User: The target is a pyridoxamine 5'-phosphate oxidase N-terminal domain-containing protein from Bacillota, and the design is a 79-residue minibinder.

Target: MSKVYEFLKECGYFYVLTFNEDFPAGRPFGAVMEYNNKLYISTNNENQAHKQLRKNSNIQILSKKDGTREWLRVTGNAVECDDLKLKQMMLDECPVLLNHFSSVHDERYLLFEVNVLKVDFHK

Starting design: SASNMTEEEVRELVEKAVAAAKKGDEAEFMKYARRAMWSIFYKEVKEDFEKLASENPDKRVKRYVADFLEFFDEILKNI

The two are predicted to dock like this:
Amino acid sequence: MSKVYEFLKECGYFYVLTFNEDFPAGRPFGAVMEYNNKLYISTNNENQAHKQLRKNSNIQILSKKDGTREWLRVTGNAVECDDLKLKQMMLDECPVLLNHFSSVHDERYLLFEVNVLKVDFHK
Amino acid sequence: SASNMTEEEVRELVEKAVAAAKKGDEAEFMKYARRAMWSIFYKEVKEDFEKLASENPDKRVKRYVADFLEFFDEILKNI
Repeated sequence: MSKVYEFLKECGYFYVLTFNEDFPAGRPFGAVMEYNNKLYISTNNENQAHKQLRKNSNIQILSKKDGTREWLRVTGNAVECDDLKLKQMMLDECPVLLNHFSSVHDERYLLFEVNVLKVDFHK
Repeated sequence: SASNMTEEEVRELVEKAVAAAKKGDEAEFMKYARRAMWSIFYKEVKEDFEKLASENPDKRVKRYVADFLEFFDEILKNI
């Protein structure tokens, strides 16, 4: 797990892939936290990603190191996490999120726990 | 981790990004700029890059900063 987290943090962004009905949907993310051997990502309740994950929790994460041929694919499930301690830890690790959310109590702020099923590192 | 960087460590990343931009190395600029923007000093980092673009006559430096800020805004739309 820490190798995946370090790769994502080093890249500074990654693509989150979700099911949008019969088609894949992808968009860039950048906020990620590792805790207790799991990954956490955030979004808000106004964006399509959370609606898509609520319908189908299957997720892939794609990331590539700029200037190299190294890239990563993570396959797993993302499930909403209501734990206020973990939500606060995410804000502490990624304070740019406070540009959008007033606090851990902001009802728009959503945290998703990523349960990793498969990791593919490519060189 | 990048989330626990000190102000000095972030300043070093900004300096590396600025140096890369001045050499025309877009990939290195983007790498260091993205890492610095996830720190608790992101407001100061943004201001530093905006100043770099405004003060530097090199159109490549202006383009790198503009492209970075636009892409980072795209990332922020998804939080």

How does the design sit?

Reply: Helix 4 and the tail supply much of the interface. Binder F71, E74 and I75 gather around target P28, while binder F72 and L76 touch target V96. Binder N78 hydrogen-bonds to the target's P28 backbone, and the backbone of binder residues 77 to 79 bonds to target N47, T43 and N44. From helix 2, binder R34 forms a salt bridge with target D66, and binder W38 covers target G12, G30, A31 and V96. All structures and outcomes here are computed predictions, not laboratory measurements.

User: What happens in the first round, with binder swaps K31->E + I79->L?

Reply: The result is a poorer predicted binder, so the starting design stays. K31, in helix 2, only grazes target D66, while the terminal I79 rests against target L97. The variant cannot be placed reliably, leaving no new contacts to explain the loss.

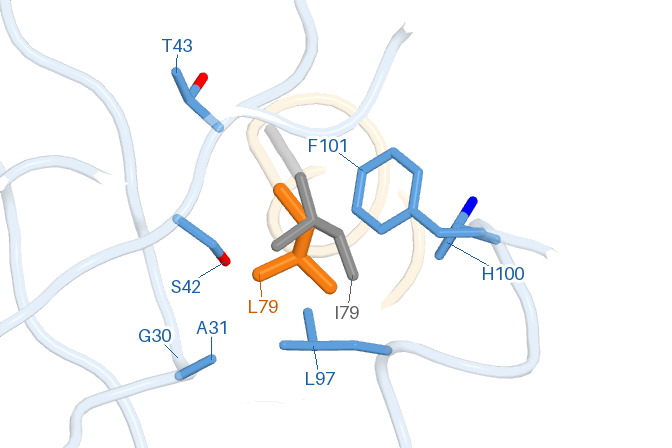
I79->L near target L97, H100 and F101, with the old side chain gray, the new one orange and target residues blue. Here and below, any dashes link polar atoms that lie close in one sampled model; the description keeps to bonds found in a majority of the models.

User: And F72->W + N78->I, in helix 4?

Reply: This design is less likely to bind, by the model, and is dropped. Its pose is uncertain. Isoleucine cannot make N78's side-chain hydrogen bond to target P28, and tryptophan may crowd target V96, so either swap could be responsible.

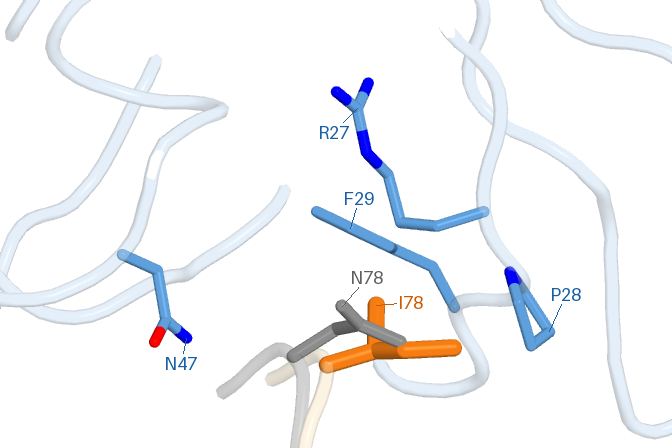
N78->I, overlaid on the earlier design's pose, beside target R27, P28, F29 and N47.

User: What about L76->Q + N78->Y?

Reply: It is a poorer predicted binder than the start, with no dependable placement. Tyrosine may be too bulky for asparagine's spot against target R27 and F29. The effect of glutamine, where leucine meets target V96, is unclear. Neither is kept.

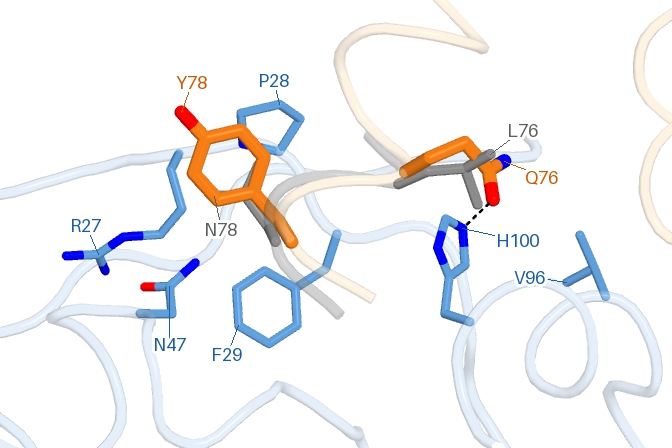
L76->Q + N78->Y with target R27, P28, F29, V96 and H100.

User: How does I40->K + I79->F fare?

Reply: It is a better predicted binder and becomes the best design so far. In its loop, K40 touches target P95 as isoleucine does. F79 keeps the contacts with target N44 and L97 and also reaches target A31, V96, H100 and F101. The ring plausibly fills this largely nonpolar pocket more fully, though the swaps are not tested separately. The gain comes despite losses elsewhere, including binder Y42's hydrogen bond to target N99.

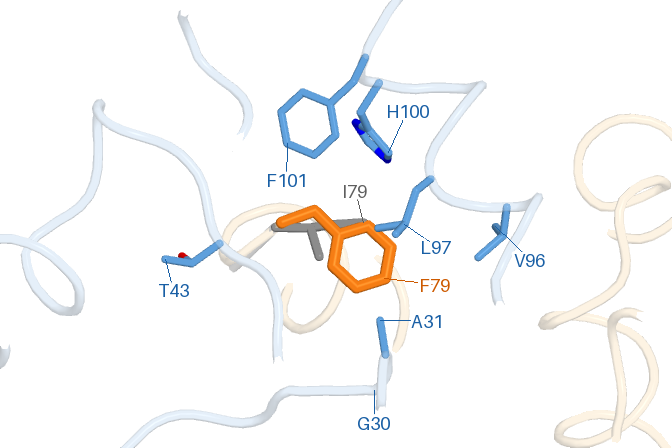
I79->F among target A31, V96, L97, H100 and F101.

User: What comes of A27->V + W38->M + S39->T + L76->E?

Reply: By the model, this design is far more likely to bind, and all four swaps carry forward. V27 gives helix 2 a new contact with target D66. M38 stays against target V96 but gives up tryptophan's hydrogen bond to target G12. T39 remains at the fringe, and E76 lies against target H100, as leucine does. Flexible methionine may fit more easily, and glutamate may complement the histidine, but no single swap can take the credit.

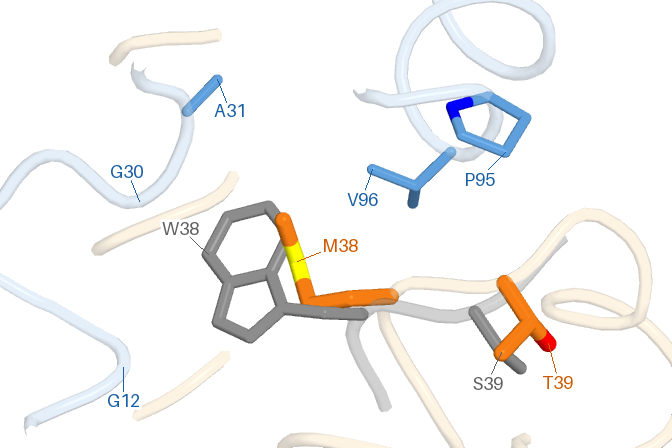
W38->M + S39->T near target G12, G30, A31, P95 and V96.

User: Next is V27->N + R34->F + M38->L + K40->L.

Reply: That makes a much poorer predicted binder, and it is discarded. F34 still touches target G12 and Y13, but arginine's salt bridge to target D66 and hydrogen bond to the target's C11 backbone are gone. N27 only brushes target D66. L38 keeps target V96 and L40 adds target L98, so the lost polar bonds are the likeliest cause.

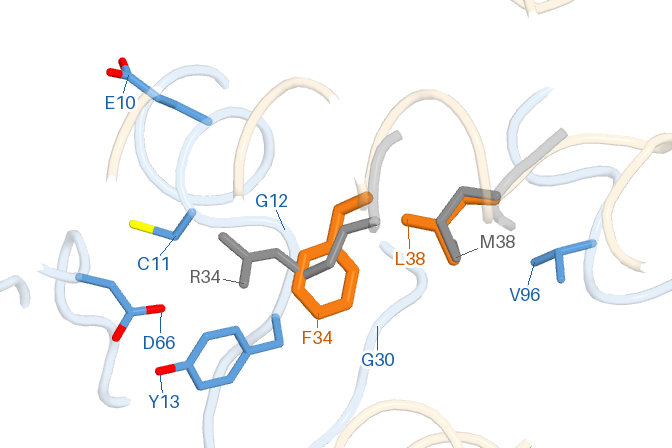
R34->F + M38->L beside target C11, G12, Y13, D66 and V96.

User: And K43->R + F79->R?

Reply: Binding is far less likely, by the model, and neither swap stays. No trustworthy pose emerges. K43, in helix 3, hardly reaches target N99, whereas F79 nestles against target V96 and L97, where burying a charge would probably be costly.

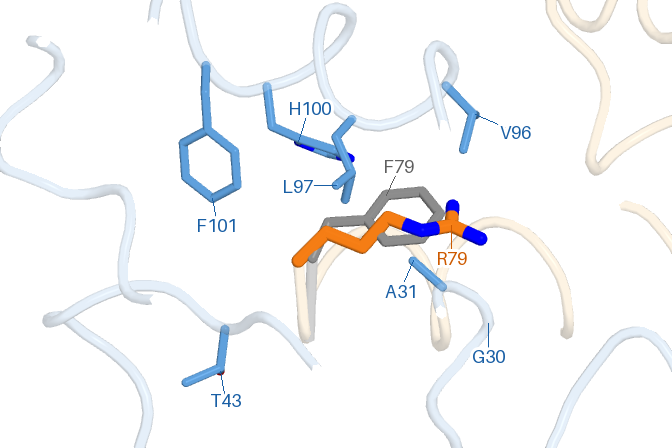
F79->R with target G30, V96, L97, H100 and F101.

User: What does S3->A + Y32->L do?

Reply: It yields a better predicted binder, now the best design so far. In the N-terminal loop, residue 3 shifts its contact from target P95 to E93. Position 32, in helix 2, has no lasting target contact before or after. These contacts do not really explain the gain.

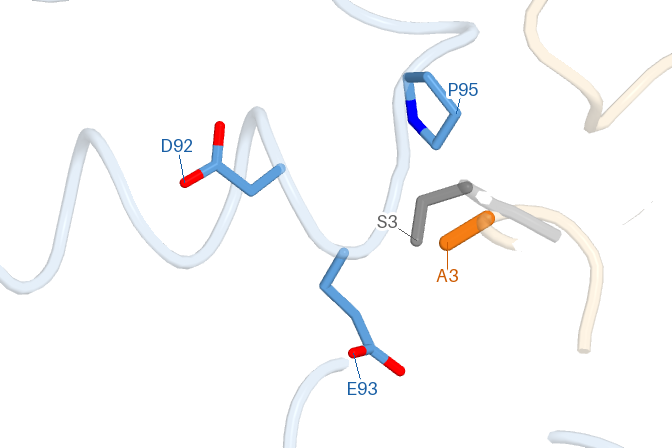
S3->A near target D92, E93 and P95.

User: How about E47->A + D73->N?

Reply: The design is about as likely to bind, by the model, so the pair is not adopted. These positions, in helices 3 and 4, stay off the interface. Binder N78 gains a hydrogen bond to target N47 without evident benefit.

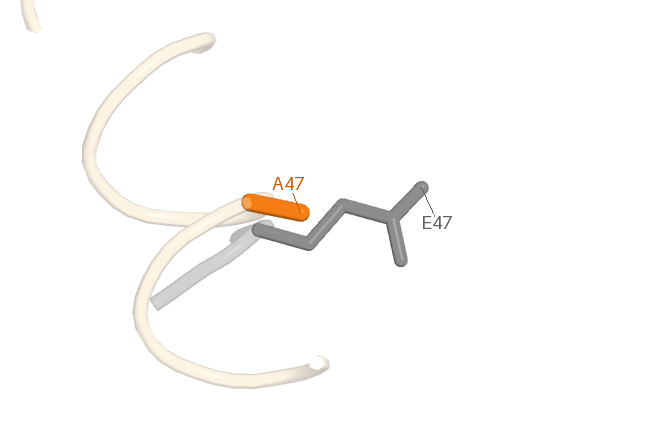
E47->A, with no target residue close enough to draw.

User: What follows from K43->E + E74->D + K77->I + N78->Q?

Reply: A far poorer predicted binder results, and it is set aside. Beforehand, K43 touches target N99, E74 skims target P28, and K77's backbone bonds to target N44. Glutamine may be too long to reproduce N78's hydrogen bond to target P28, but with four swaps and no reliable pose, the cause stays open.

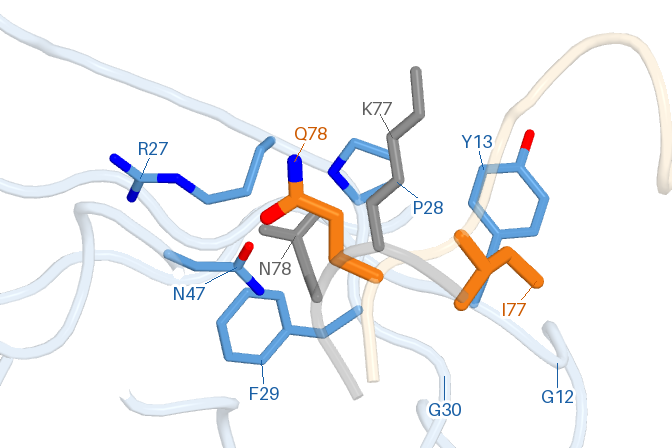
K77->I + N78->Q near target Y13, R27, P28, F29 and N47.

User: And a round with M5->L + R11->L?

Reply: Predicted binding is essentially unchanged, and the best design so far stands. Neither loop position 5 nor position 11 in helix 1 steadily engages the target with either side chain.

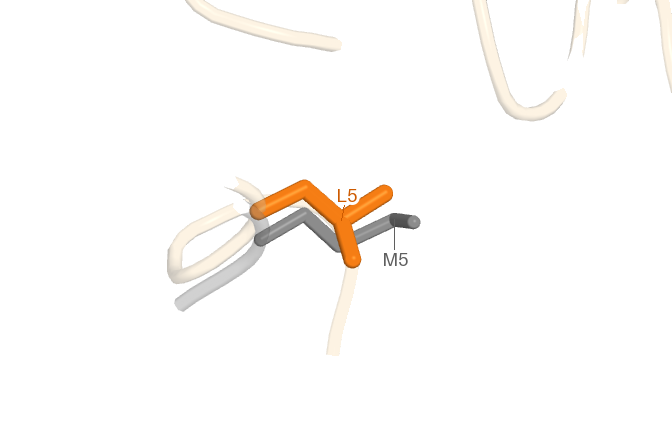
M5->L, with no target residue near enough to show.

User: What about M5->L + K59->P?

Reply: It is a comparable predicted binder and is not kept. Both positions remain off the interface. Proline often disrupts helices, yet at this spot in helix 4 it has no apparent cost.

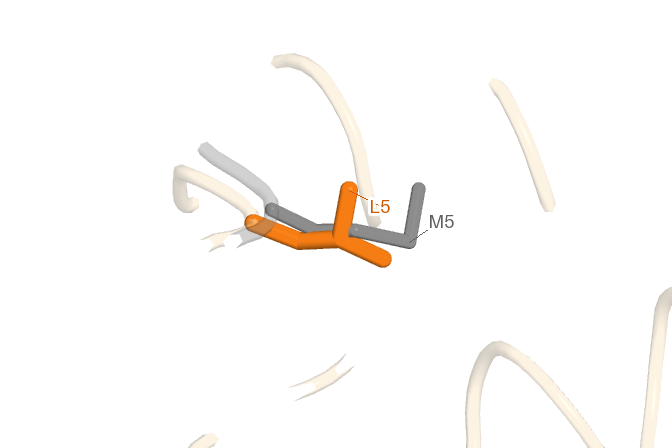
M5->L, with no target residue within drawing range.

User: How does A2->V + V10->A turn out?

Reply: Binding is about equally likely, by the model, so nothing carries forward. Loop residue 2 loses a faint contact with target P95, and position 10, in helix 1, has no stable target contact either way.

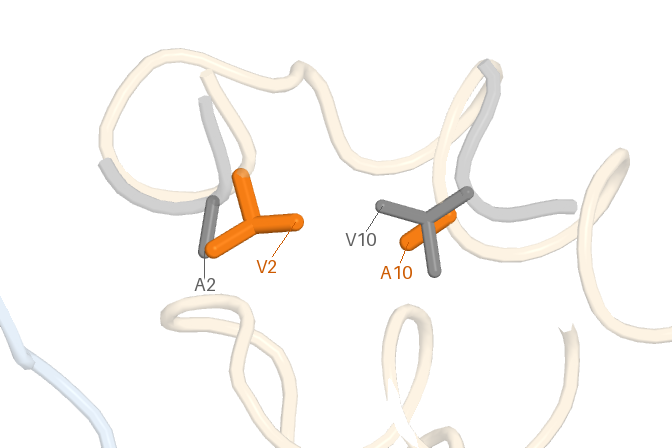
A2->V + V10->A, with no target residue close enough to appear.

User: And A3->N + F71->Y?

Reply: This is a much poorer predicted binder, and it is dropped. N3 keeps target E93 and adds target P95, while Y71 meets target Y13 as phenylalanine does. Those contacts do not explain the loss. Elsewhere, binder V27, K40 and K43 lose target G67, P95 and N99, so the added polar groups may shift the binder.

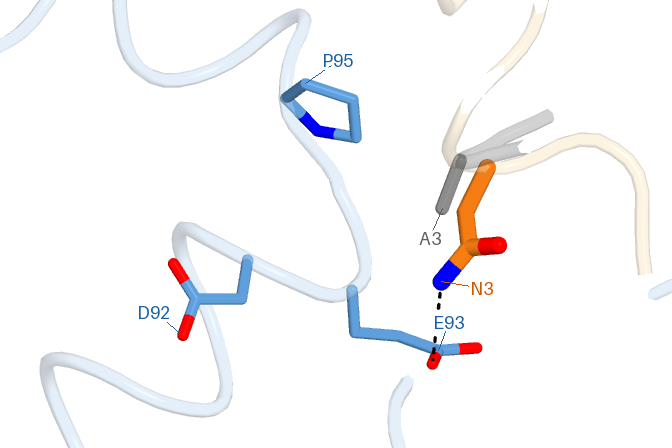
A3->N beside target D92, E93 and P95.

User: What happens with I75->L + N78->M?

Reply: By the model, it is far less likely to bind, so the best design so far stays. L75 spreads beyond target P28 to Y13, F29 and G30. M78 still lies against target R27 and F29 but loses the hydrogen bond to the target's P28 backbone. Broader nonpolar contact apparently cannot replace that bond.

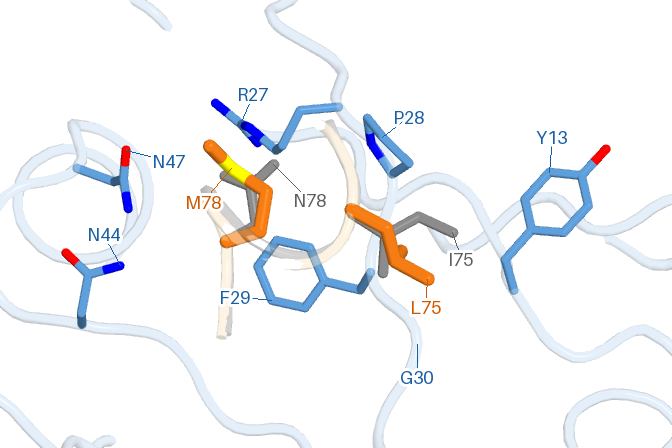
I75->L + N78->M among target Y13, R27, P28, F29 and N47.

User: Next is R34->L + T39->S + F71->D + K77->R.

Reply: The round gives a far poorer predicted binder, which is discarded. L34 forfeits the bonds to target C11 and D66, and D71 loses phenylalanine's contact with target Y13. S39 stays peripheral, and residue 77's backbone bond moves from target N44 to N47. The losses at 34 and 71 probably matter most.

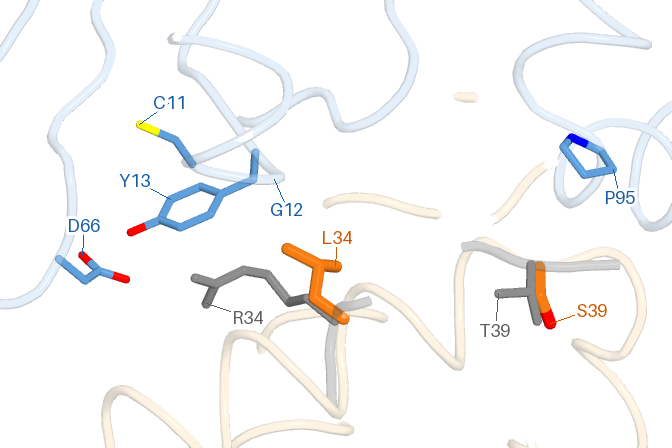
R34->L + T39->S near target C11, G12, Y13, D66 and P95.

User: How about E76->S + F79->Y?

Reply: Binding becomes much less likely, by the model, and neither swap is kept. S76 gains a hydrogen bond to target H100, and Y79 adds target G30, A31 and F101, so the contacts offer no clear reason. Burying tyrosine's hydroxyl or losing glutamate's charge may be the cost.

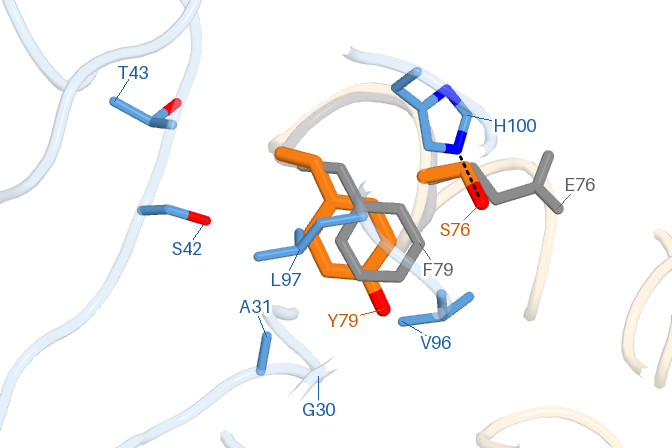
E76->S + F79->Y with target G30, A31, V96, L97 and H100.

User: And E76->R + F79->Y?

Reply: It too is a far poorer predicted binder and is dropped. R76 leaves target H100 for target N99 and the V96 backbone. Y79 gains target G30, A31 and F101 but loses target V96 and H100. Tyrosine is the shared suspect, though both rounds also remove binder E76.

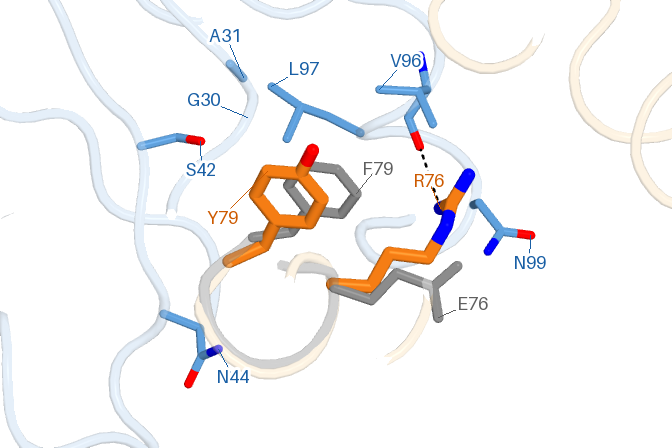
E76->R + F79->Y near target G30, A31, V96, L97 and N99.

User: What does E74->D + E76->D do?

Reply: It makes a poorer predicted binder and is not adopted. Residue 74 still only grazes target P28, and D76 hydrogen-bonds to target H100 instead of resting against it. Binder V27, K40 and K43 also lose contacts. Both charges are preserved, suggesting that side-chain length matters.

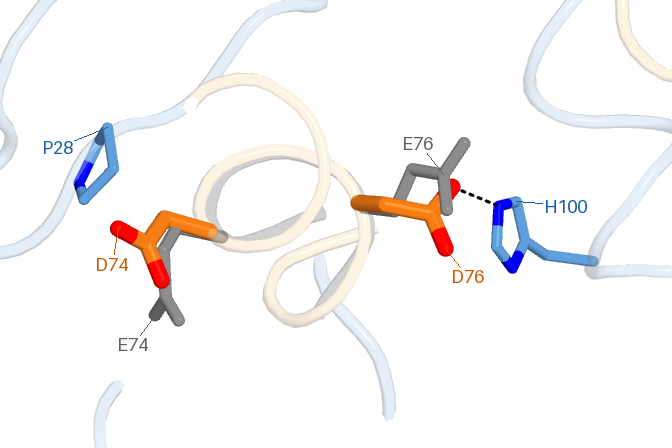
E74->D + E76->D beside target P28 and H100.

User: Which design is best overall, and what does this target want?

Reply: The design from round eight, a far better predicted binder than the start, with a confidently modelled interface. It carries S3->A + A27->V + Y32->L + W38->M + S39->T + I40->K + L76->E + I79->F.

Final design: SAANMTEEEVRELVEKAVAAAKKGDEVEFMKLARRAMMTKFYKEVKEDFEKLASENPDKRVKRYVADFLEFFDEIEKNF

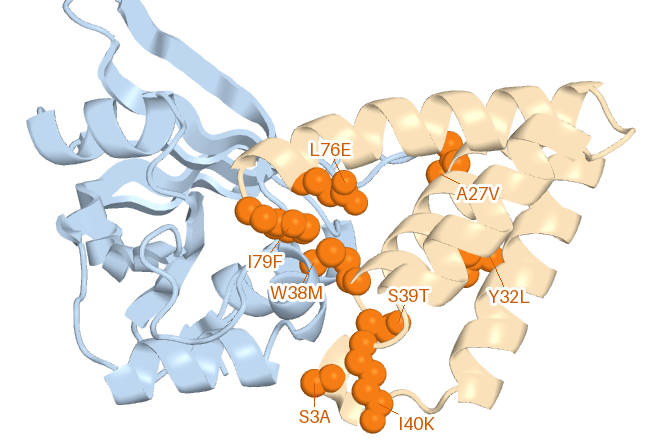
The final complex, with the target pale blue, the binder pale orange and side chains that differ from the start as orange spheres.

The predictions favor a binder anchored by its C-terminal end: phenylalanine at 79 against target V96, L97 and H100, asparagine at 78 bonding to the target's P28 backbone, and backbone bonds to target T43 and N44. Nearby, they favor glutamate at 76 beside target H100, isoleucine at 75 on target P28, and phenylalanine at 71 on target Y13. In helix 2, they favor arginine at 34 for target C11 and D66, with nonpolar valine at 27 and methionine at 38.

They disfavor designs that replace binder R34 or N78, put polar or charged groups at 71 or 79, or shorten the glutamates at 74 and 76. Extra contacts alone do not ensure a better predicted binder. Since every round combines swaps, each single-position preference remains an inference.